The target is a transcriptional regulator from Actinomycetes, or possibly one domain of it: MNTYTARATREENWWTITVDEVPGLFTQAKRLDQIPSMVRDALTLFPEVETNPDQAQINVIPDPTYADKAAMVIKLQHASQAAQEKATAAAHATAKDFYHSGLTYRDIGKLLEVSFQHAQKLASTS

The starting binder is a nanobody (VHH): QVQLVESGGGLVQAGGSLRLSCAASGSTGSVTRSGWYRQAPGKERELVAAISRLGITRYADSVKGRFTISRDNAKNTVYLQMNSLKPEDTAVYYCNFDFRDRSSGTLTFEDYWGKGTPVTVSS

Backbone model:
Amino acid sequence: MNTYTARATREENWWTITVDEVPGLFTQAKRLDQIPSMVRDALTLFPEVETNPDQAQINVIPDPTYADKAAMVIKLQHASQAAQEKATAAAHATAKDFYHSGLTYRDIGKLLEVSFQHAQKLASTS
Amino acid sequence: QVQLVESGGGLVQAGGSLRLSCAASGSTGSVTRSGWYRQAPGKERELVAAISRLGITRYADSVKGRFTISRDNAKNTVYLQMNSLKPEDTAVYYCNFDFRDRSSGTLTFEDYWGKGTPVTVSS
């Protein structure tokens, strides 16, 4: 099983594609998701390199300009999701502690800045 | 059974043009690649031009800008337009088809060759 590195550079309305392992292979695609099939098709023209193009694994590497900015957004989104999960767990634990200390759901809601109904849910679920 | 029929070869003066044609019949699969190879006396067979299923082309450096490969998918026919011919283009030209065969329940590739058509370019 052979793996190929497809580098995609944006030129006007197209992605221009080169493959590190196959000098002289060039192709184009309108969308990034089309790149693996376009590269596999082009590999049929290079039987001295690849005898089984349909099984070739294609790693698509977009232009760093786009890839780096997108990666930063993804990283921030994952950090936000992790923070939300941590806050939710803390809210559950704190609401349960307050309830076992004798506080009403209305007071728990005031303290945690949530509705009475949400406070009840936080304190009563495992 | 696949049969390949080549035509269009012959004798031509340097600077002239020829158009080679190769039709494939009897195929039950889809073409993954088609093209032209050539072999001159005392030399190994070499790629001249090939075209992929999606229309991507590859040419030998010695023919770039002079030869053009094209195809008609409805007829399973591949063409080679040869312009500005030189004596070093003298060779037997073979068409080649590679098919994706599904008859066995899995995808397989079948590589077929024509019998060859001689092209002689006189100086």
């Amino acid at each position: 099983m052979n793996t190929y590195t497809a580098r995609a550079t944006r030129e006007e309305n197209w992605w221009t594609i080169t493959v590190d392992e196959v000098p002289g292979l060039f192709t184009q695609a309108k969308r990034l998701d089309q790149i693996p099939s376009m590269v596999r098709d082009a590999l049929t023209l290079f039987p001295e390199v690849e005898t089984n193009p349909d099984q070739a694994q294609i790693n698509v590497i977009p232009d760093p300009t786009y890839a780096d900015k997108a990666a930063m957004v993804i990283k921030l989104q994952h950090a936000s999701q992790a923070a939300q999960e941590k806050a939710t767990a803390a809210a559950h634990a704190t609401a349960k502690d307050f309830y076992h200390s004798g506080l009403t759901y209305r007071d728990i809601g005031k303290l945690l800045e949530v509705s009475f109904q949400h406070a009840q849910k936080l304190a009563s679920t495992s | 059974q696949v049969q390949l029929v080549e035509s269009g070869g012959g004798l031509v003066q340097a600077g002239g043009s020829l158009r080679l044609s190769c039709a494939a019949s009897g195929s039950t699969g889809s073409v993954t690649r088609s093209g032209w190879y050539r072999q001159a006396p005392g030399k190994e067979r070499e790629l001249v031009a090939a075209i992929s299923r999606l229309g991507i082309t590859r040419y030998a450096d010695s023919v770039k800008g002079r030869f053009t490969i094209s195809r008609d998918n409805a007829k399973n026919t591949v063409y080679l337009q040869m312009n500005s011919l030189k004596p070093e283009d003298t060779a037997v030209y073979y068409c080649n088809f590679d098919f994706r065969d599904r008859s066995s329940g899995t995808l397989t590739f079948e590589d077929y060759w024509g019998k060859g058509t001689p092209v002689t370019v006189s100086s």

Residues are numbered sequentially along each chain, not by an antibody scheme. All structures and changes in binding here come from computational prediction, and none has been measured in the lab.

The site centres on the target's helical residues D41, A42, T44 and L45, continues through a loop holding F46, P47 and E48, and reaches D54 in another helix. In the starting model, the binder's CDR2 loop grips target D41 with hydrogen bonds from S52 and the backbones of R53 and L54, while its I56 lies against target D41, A42 and L45. Three binder arginines surround this core: R33 in CDR1 hydrogen-bonds to the target's T44 backbone, R58 in CDR2 forms a salt bridge with target E48, and R100 in CDR3 forms one with target D54.

What happens when the binder's CDR2 receives the edit S52->D? Predicted affinity falls sharply. Serine hydrogen-bonds to target D41 and fits against L45, whereas the aspartate variant has no reliable placement on the target. A likely reason is that a small hydrogen-bond donor has become a negative charge facing another negative charge.

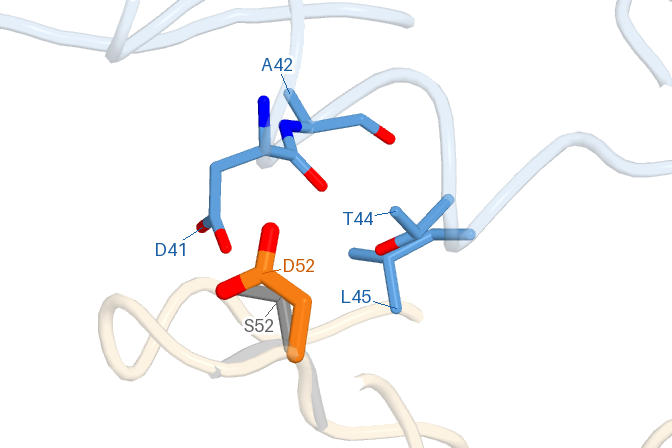
S52->D overlaid on the earlier pose near target D41, T44 and L45, with the old side chain gray, the new one orange and target residues blue. Each close-up shows one of several predicted models, with close polar atoms joined by dashes; a bond that most other predictions lack is treated as absent in the text.

Does L107->W in CDR3 make a difference? Predicted affinity stays about the same, and the edit is not kept. Leucine only grazes target D54, and tryptophan does no more, so the large ring appears to find no extra surface to cover.

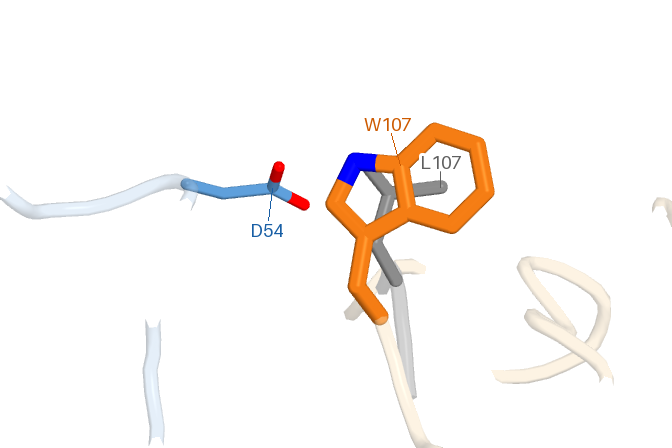
L107->W beside target D54.

What about F109->Y, also in CDR3? Predicted affinity rises, and this becomes the best design so far. Phenylalanine just brushes target D54, but tyrosine hydrogen-bonds to that residue, including its backbone, and rests against target P53. Binder L107 now settles against D54 too. The added hydroxyl plausibly gives the ring a polar anchor on this acidic patch.

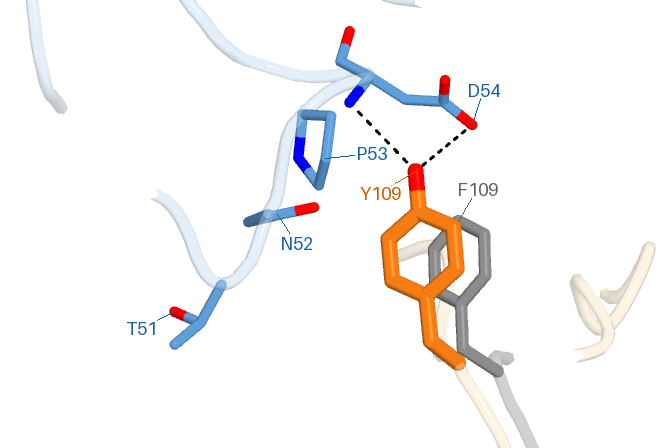
F109->Y with target T51, N52, P53 and D54.

How does R58->Y in CDR2 fare? It brings a steep fall in predicted affinity. Arginine hydrogen-bonds to the target's L45 backbone, lies along L45 and F46, and pairs with E48. With tyrosine, no dependable pose emerges. A rigid, neutral ring cannot form that salt bridge and probably cannot copy the flexible reach of arginine.

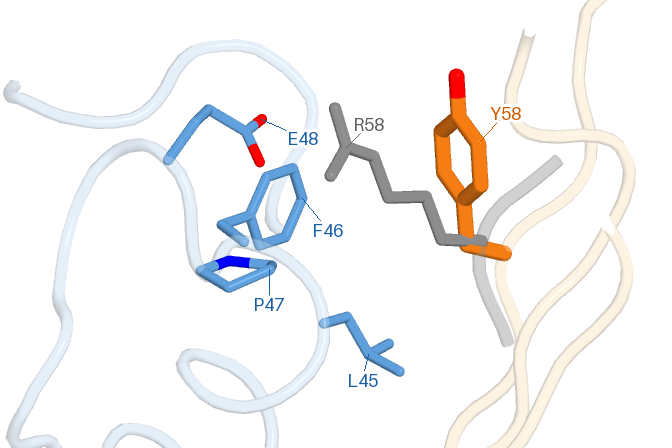
R58->Y with target L45, F46, P47 and E48.

What does I56->L do in the same loop? The edit raises predicted affinity and is carried forward alongside Y109. Both side chains sit against target A42 and L45, so the contacts do not explain the gain. Leucine branches farther from the backbone and may simply fit this hydrophobic patch more comfortably.

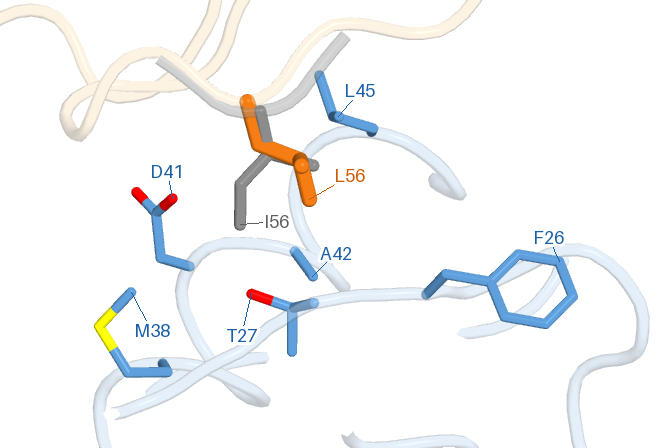
I56->L with target residues including M38, D41, A42 and L45.

What comes of combining I51->L and R58->D in CDR2 with Y109->L in CDR3? Predicted affinity falls a long way, and the model cannot place the binder with confidence. Binder I51 has only a glancing contact with target L45 to lose. Aspartate at 58, however, reverses the charge that pairs with target E48, and leucine at 109 lacks a hydroxyl to offer D54. Either could hurt, and their effects cannot be separated here.

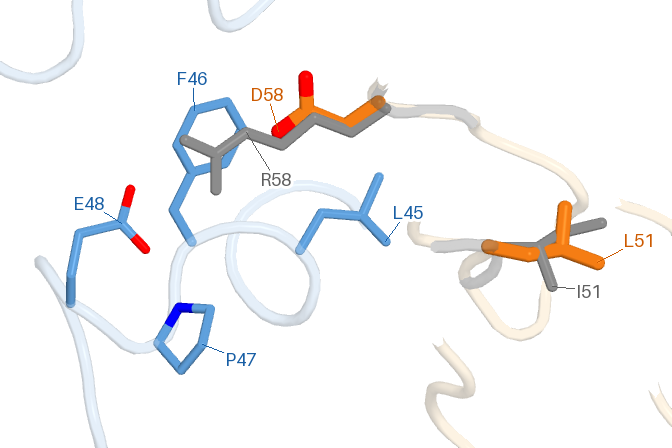
R58->D and I51->L overlaid on the earlier pose near target L45, F46 and E48.

Does D98->F in CDR3 change anything? Predicted affinity holds roughly level, so aspartate stays. Neither residue makes a lasting contact with the target, which may be why such a large change in chemistry matters so little.

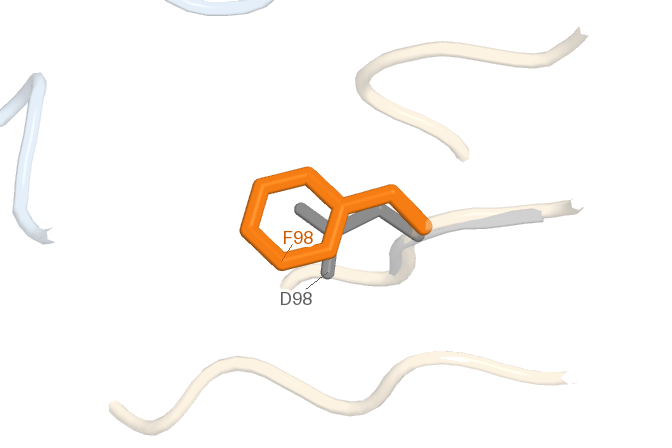
D98->F, with no target residue close enough to be drawn.

How does the binder respond to S52->Y in CDR2? There is a large fall in predicted affinity, and no trustworthy pose. Tyrosine has a hydroxyl, as serine does, but carries it at the end of a bulky ring. The space beside target D41 and L45 is probably too tight for it.

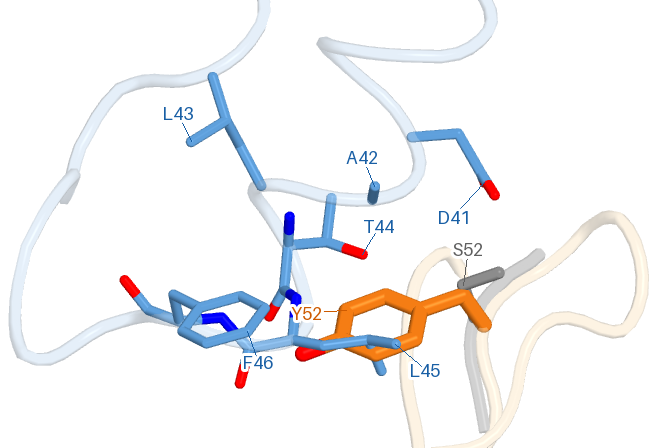
S52->Y overlaid on the earlier pose near target D41, T44 and L45.

What is the result of T32->L in CDR1 together with D101->Y and L107->I in CDR3? Predicted affinity rises, and all three edits enter the best design so far. At binder position 32, a backbone hydrogen bond to target T44 gives way to leucine packing against that residue. Position 101 has no stable target contact before or after, and I107 leans on target D54 as leucine does. The new packing is a plausible source of the gain, but no single edit can be credited.

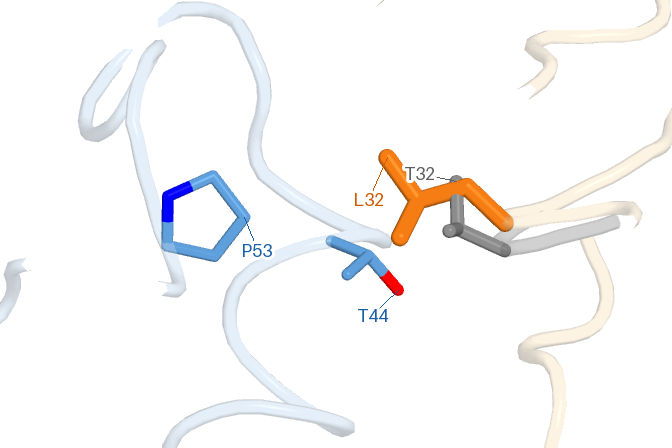
T32->L with target T44 and P53.

What follows from S52->G in CDR2? Predicted affinity falls. Glycine loses the hydrogen bond to target D41 and only skims T44 and L45. The backbones of binder R53 and L54 also let go of D41, and binder R33 no longer packs against target T44. This suggests that the serine hydroxyl helps hold the surrounding loop in place, so small size alone is not enough.

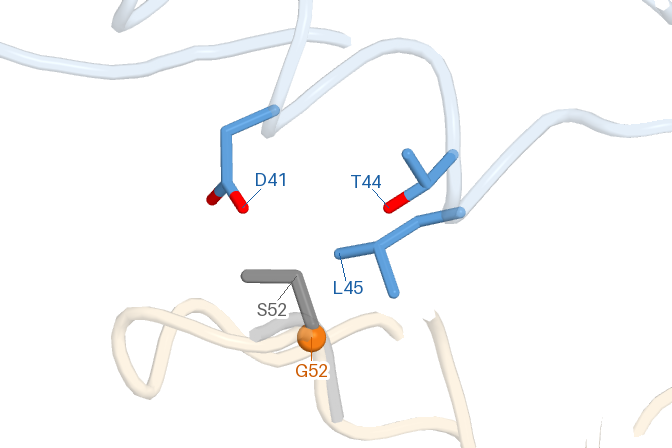
S52->G with target D41, T44 and L45.

And what of S52->I? Here predicted affinity falls heavily, leaving the binder without a convincing pose. Isoleucine might seem a good partner for target L45, but its side chain cannot hydrogen-bond to D41 as serine does, and its branched shape probably crowds the gap.

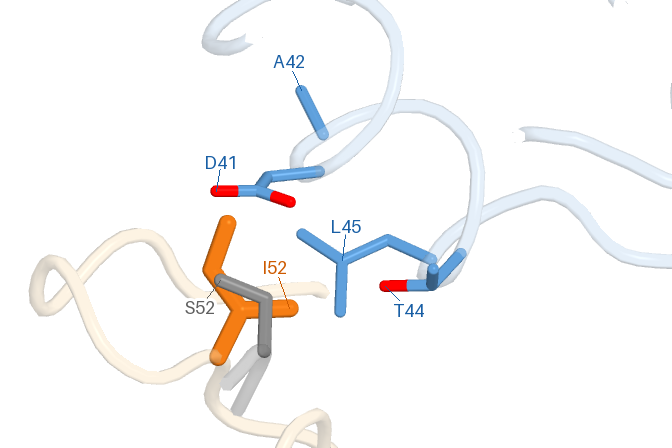
S52->I overlaid on the earlier pose near target D41, A42, T44 and L45.

How do I51->Y and R58->K in CDR2 work with Y109->T in CDR3? Together they lower predicted affinity greatly. Tyrosine at 51 remains at the fringe of target L45, and lysine at 58 preserves the arginine's contacts, including the salt bridge to E48. The visible losses lie elsewhere. In the best design so far, Y109 hydrogen-bonds to target N52 and D54 and packs against N52 and P53, while threonine keeps none of this. Binder L32 also leaves target T44. The short side chain at 109 is a reasonable suspect, though the other edits may contribute.

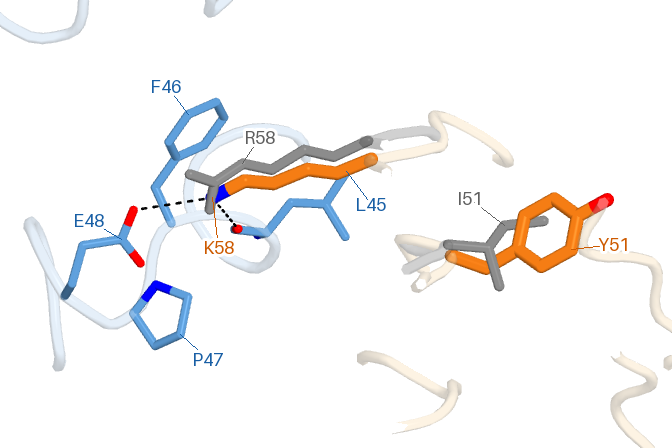
R58->K and I51->Y with target L45, F46, P47 and E48.

What if CDR2 takes I51->S, S52->F and R58->K at once? Predicted affinity falls steeply, with no reliable pose to inspect. Binder I51 scarcely meets the target, and lysine at 58 has been seen to reach target E48. Suspicion therefore rests on phenylalanine at 52, which is bulky and has no hydroxyl for target D41, although this trial does not isolate it.

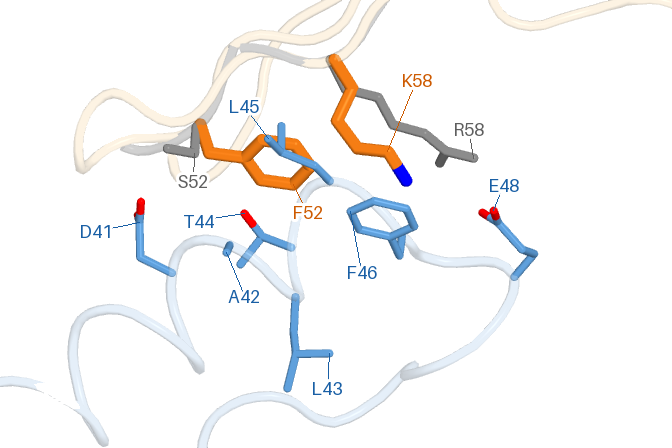
R58->K and S52->F overlaid on the earlier pose near target D41, L45, F46 and E48.

What happens with R33->S, S52->K and R100->K, one edit in each CDR? The result is a major fall in predicted affinity and an uncertain placement. Serine is probably too short to replace R33, which bonds to the target's T44 backbone and lies across T44, L45 and P47. Lysine at 100 retains the charge that pairs with target D54. Lysine at 52 complements target D41 in charge but may be too long for the space. The blame cannot be assigned to one edit.

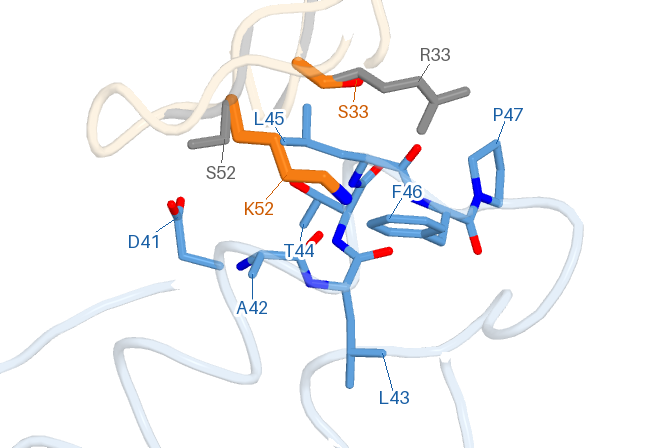
R33->S and S52->K overlaid on the earlier pose near target D41, T44, L45 and P47.

Where do G29->F in CDR1 and R100->L and Y109->F in CDR3 take the design? Predicted affinity ends up far lower. Position 29 stays clear of the target. Leucine at 100 gives up the salt bridge to target D54, and phenylalanine at 109 loses the tyrosine's hydrogen bonds and hardly reaches D54. Binder L32 and I107 lose their packing as well. Removing two polar partners of the same aspartate probably loosens this side of the interface, consistent with the earlier gain from F109->Y alone.

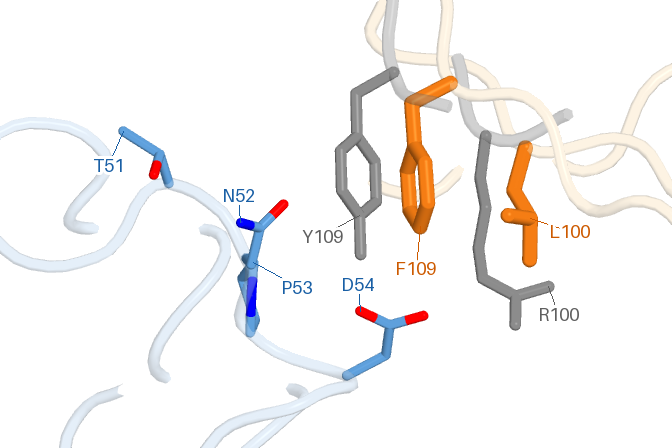
Y109->F and R100->L with target T51, N52, P53 and D54.

How do L32->T and R33->K in CDR1 fare with R58->E in CDR2? Predicted affinity falls drastically, and the model finds no firm pose. Position 32 returns to its starting residue, giving up the leucine that lies against target T44. Lysine at 33 keeps the charge but lacks arginine's broad, flat tip. Glutamate at 58 would face target E48 with a like charge, a plausible but untested explanation for much of the loss.

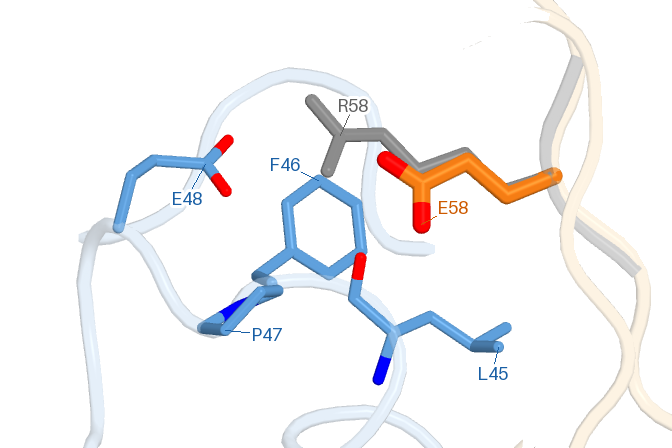
R58->E overlaid on the earlier pose near target L45, F46, P47 and E48.

What does R53->K in CDR2 bring? Predicted affinity is essentially unchanged, and arginine is retained. This binder residue hydrogen-bonds to target D41 through its backbone, which lysine does equally, so the exact side chain appears to matter little.

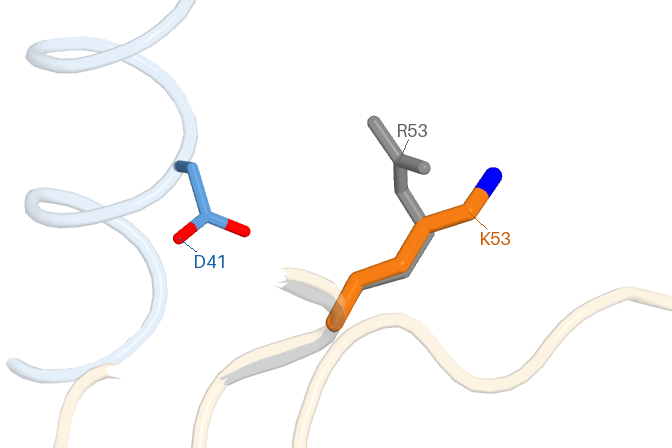
R53->K beside target D41.

What is the effect of S30->T in CDR1, R53->G in CDR2 and Y109->N in CDR3? Predicted affinity falls. Position 30 has no persistent target contact either way, and glycine at 53 keeps the backbone bond to target D41. Asparagine at 109, though polar, loses the tyrosine's hold on target N52, P53 and D54. Binder I107 slips off D54, and L32 trades its packing on target T44 for a backbone hydrogen bond. Position 109 seems to need reach as well as polarity, though a more flexible CDR2 could also play a part.

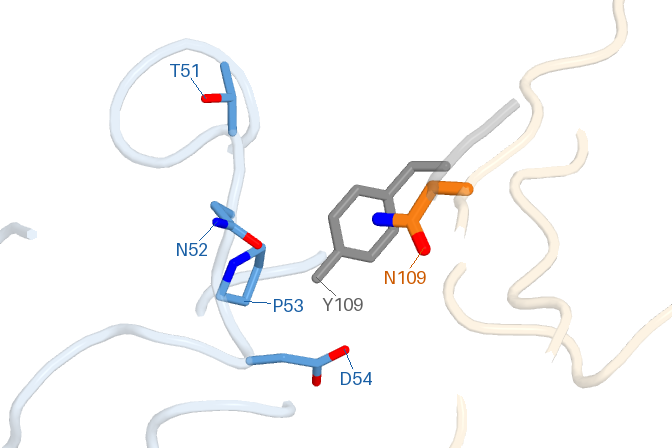
Y109->N with target T51, N52, P53 and D54.

The best design overall carries T32->L, I56->L, D101->Y, L107->I and F109->Y. Its predicted affinity is far above that of the starting nanobody, and its interface is modelled with confidence.

Its sequence is: QVQLVESGGGLVQAGGSLRLSCAASGSTGSVLRSGWYRQAPGKERELVAAISRLGLTRYADSVKGRFTISRDNAKNTVYLQMNSLKPEDTAVYYCNFDFRYRSSGTITYEDYWGKGTPVTVSS

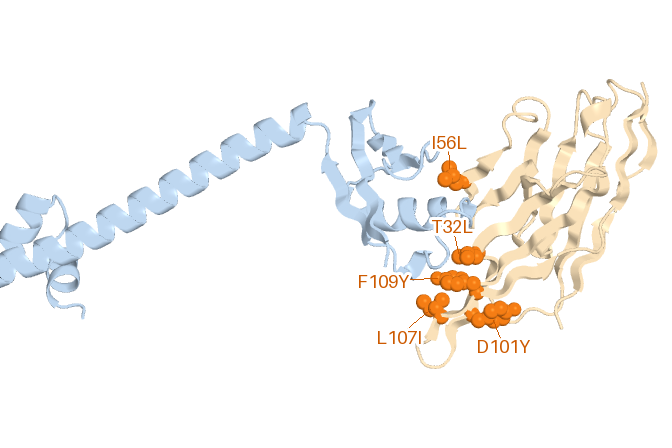
The final complex, with the target pale blue, the binder pale orange and side chains that differ from the start as orange spheres.

For this target, the predictions favor hydrogen-bond donors and positive charges facing its acidic residues, with modest hydrophobic packing between them. At target D41, they favor a small serine at binder position 52, supported by the backbones of 53 and 54. Leucine at 56 suits target A42 and L45. At 58, a long, positive side chain can span L45 and F46 to reach E48, with arginine the best-supported choice. Around target N52, P53 and D54, tyrosine at 109 offers both a ring and a hydroxyl. The favored design also holds target D54 with R100 and I107, and T44 with L32 and R33, although the evidence for these residues comes from their contacts and from combined edits.

The predictions argue against bulk, negative charge or loss of the hydroxyl at binder position 52, against aromatic or acidic residues at 58, and against shortening the tyrosine at 109 or removing its hydroxyl. Adding large rings where they make no new contact, as at 98 and 107, brings no predicted benefit.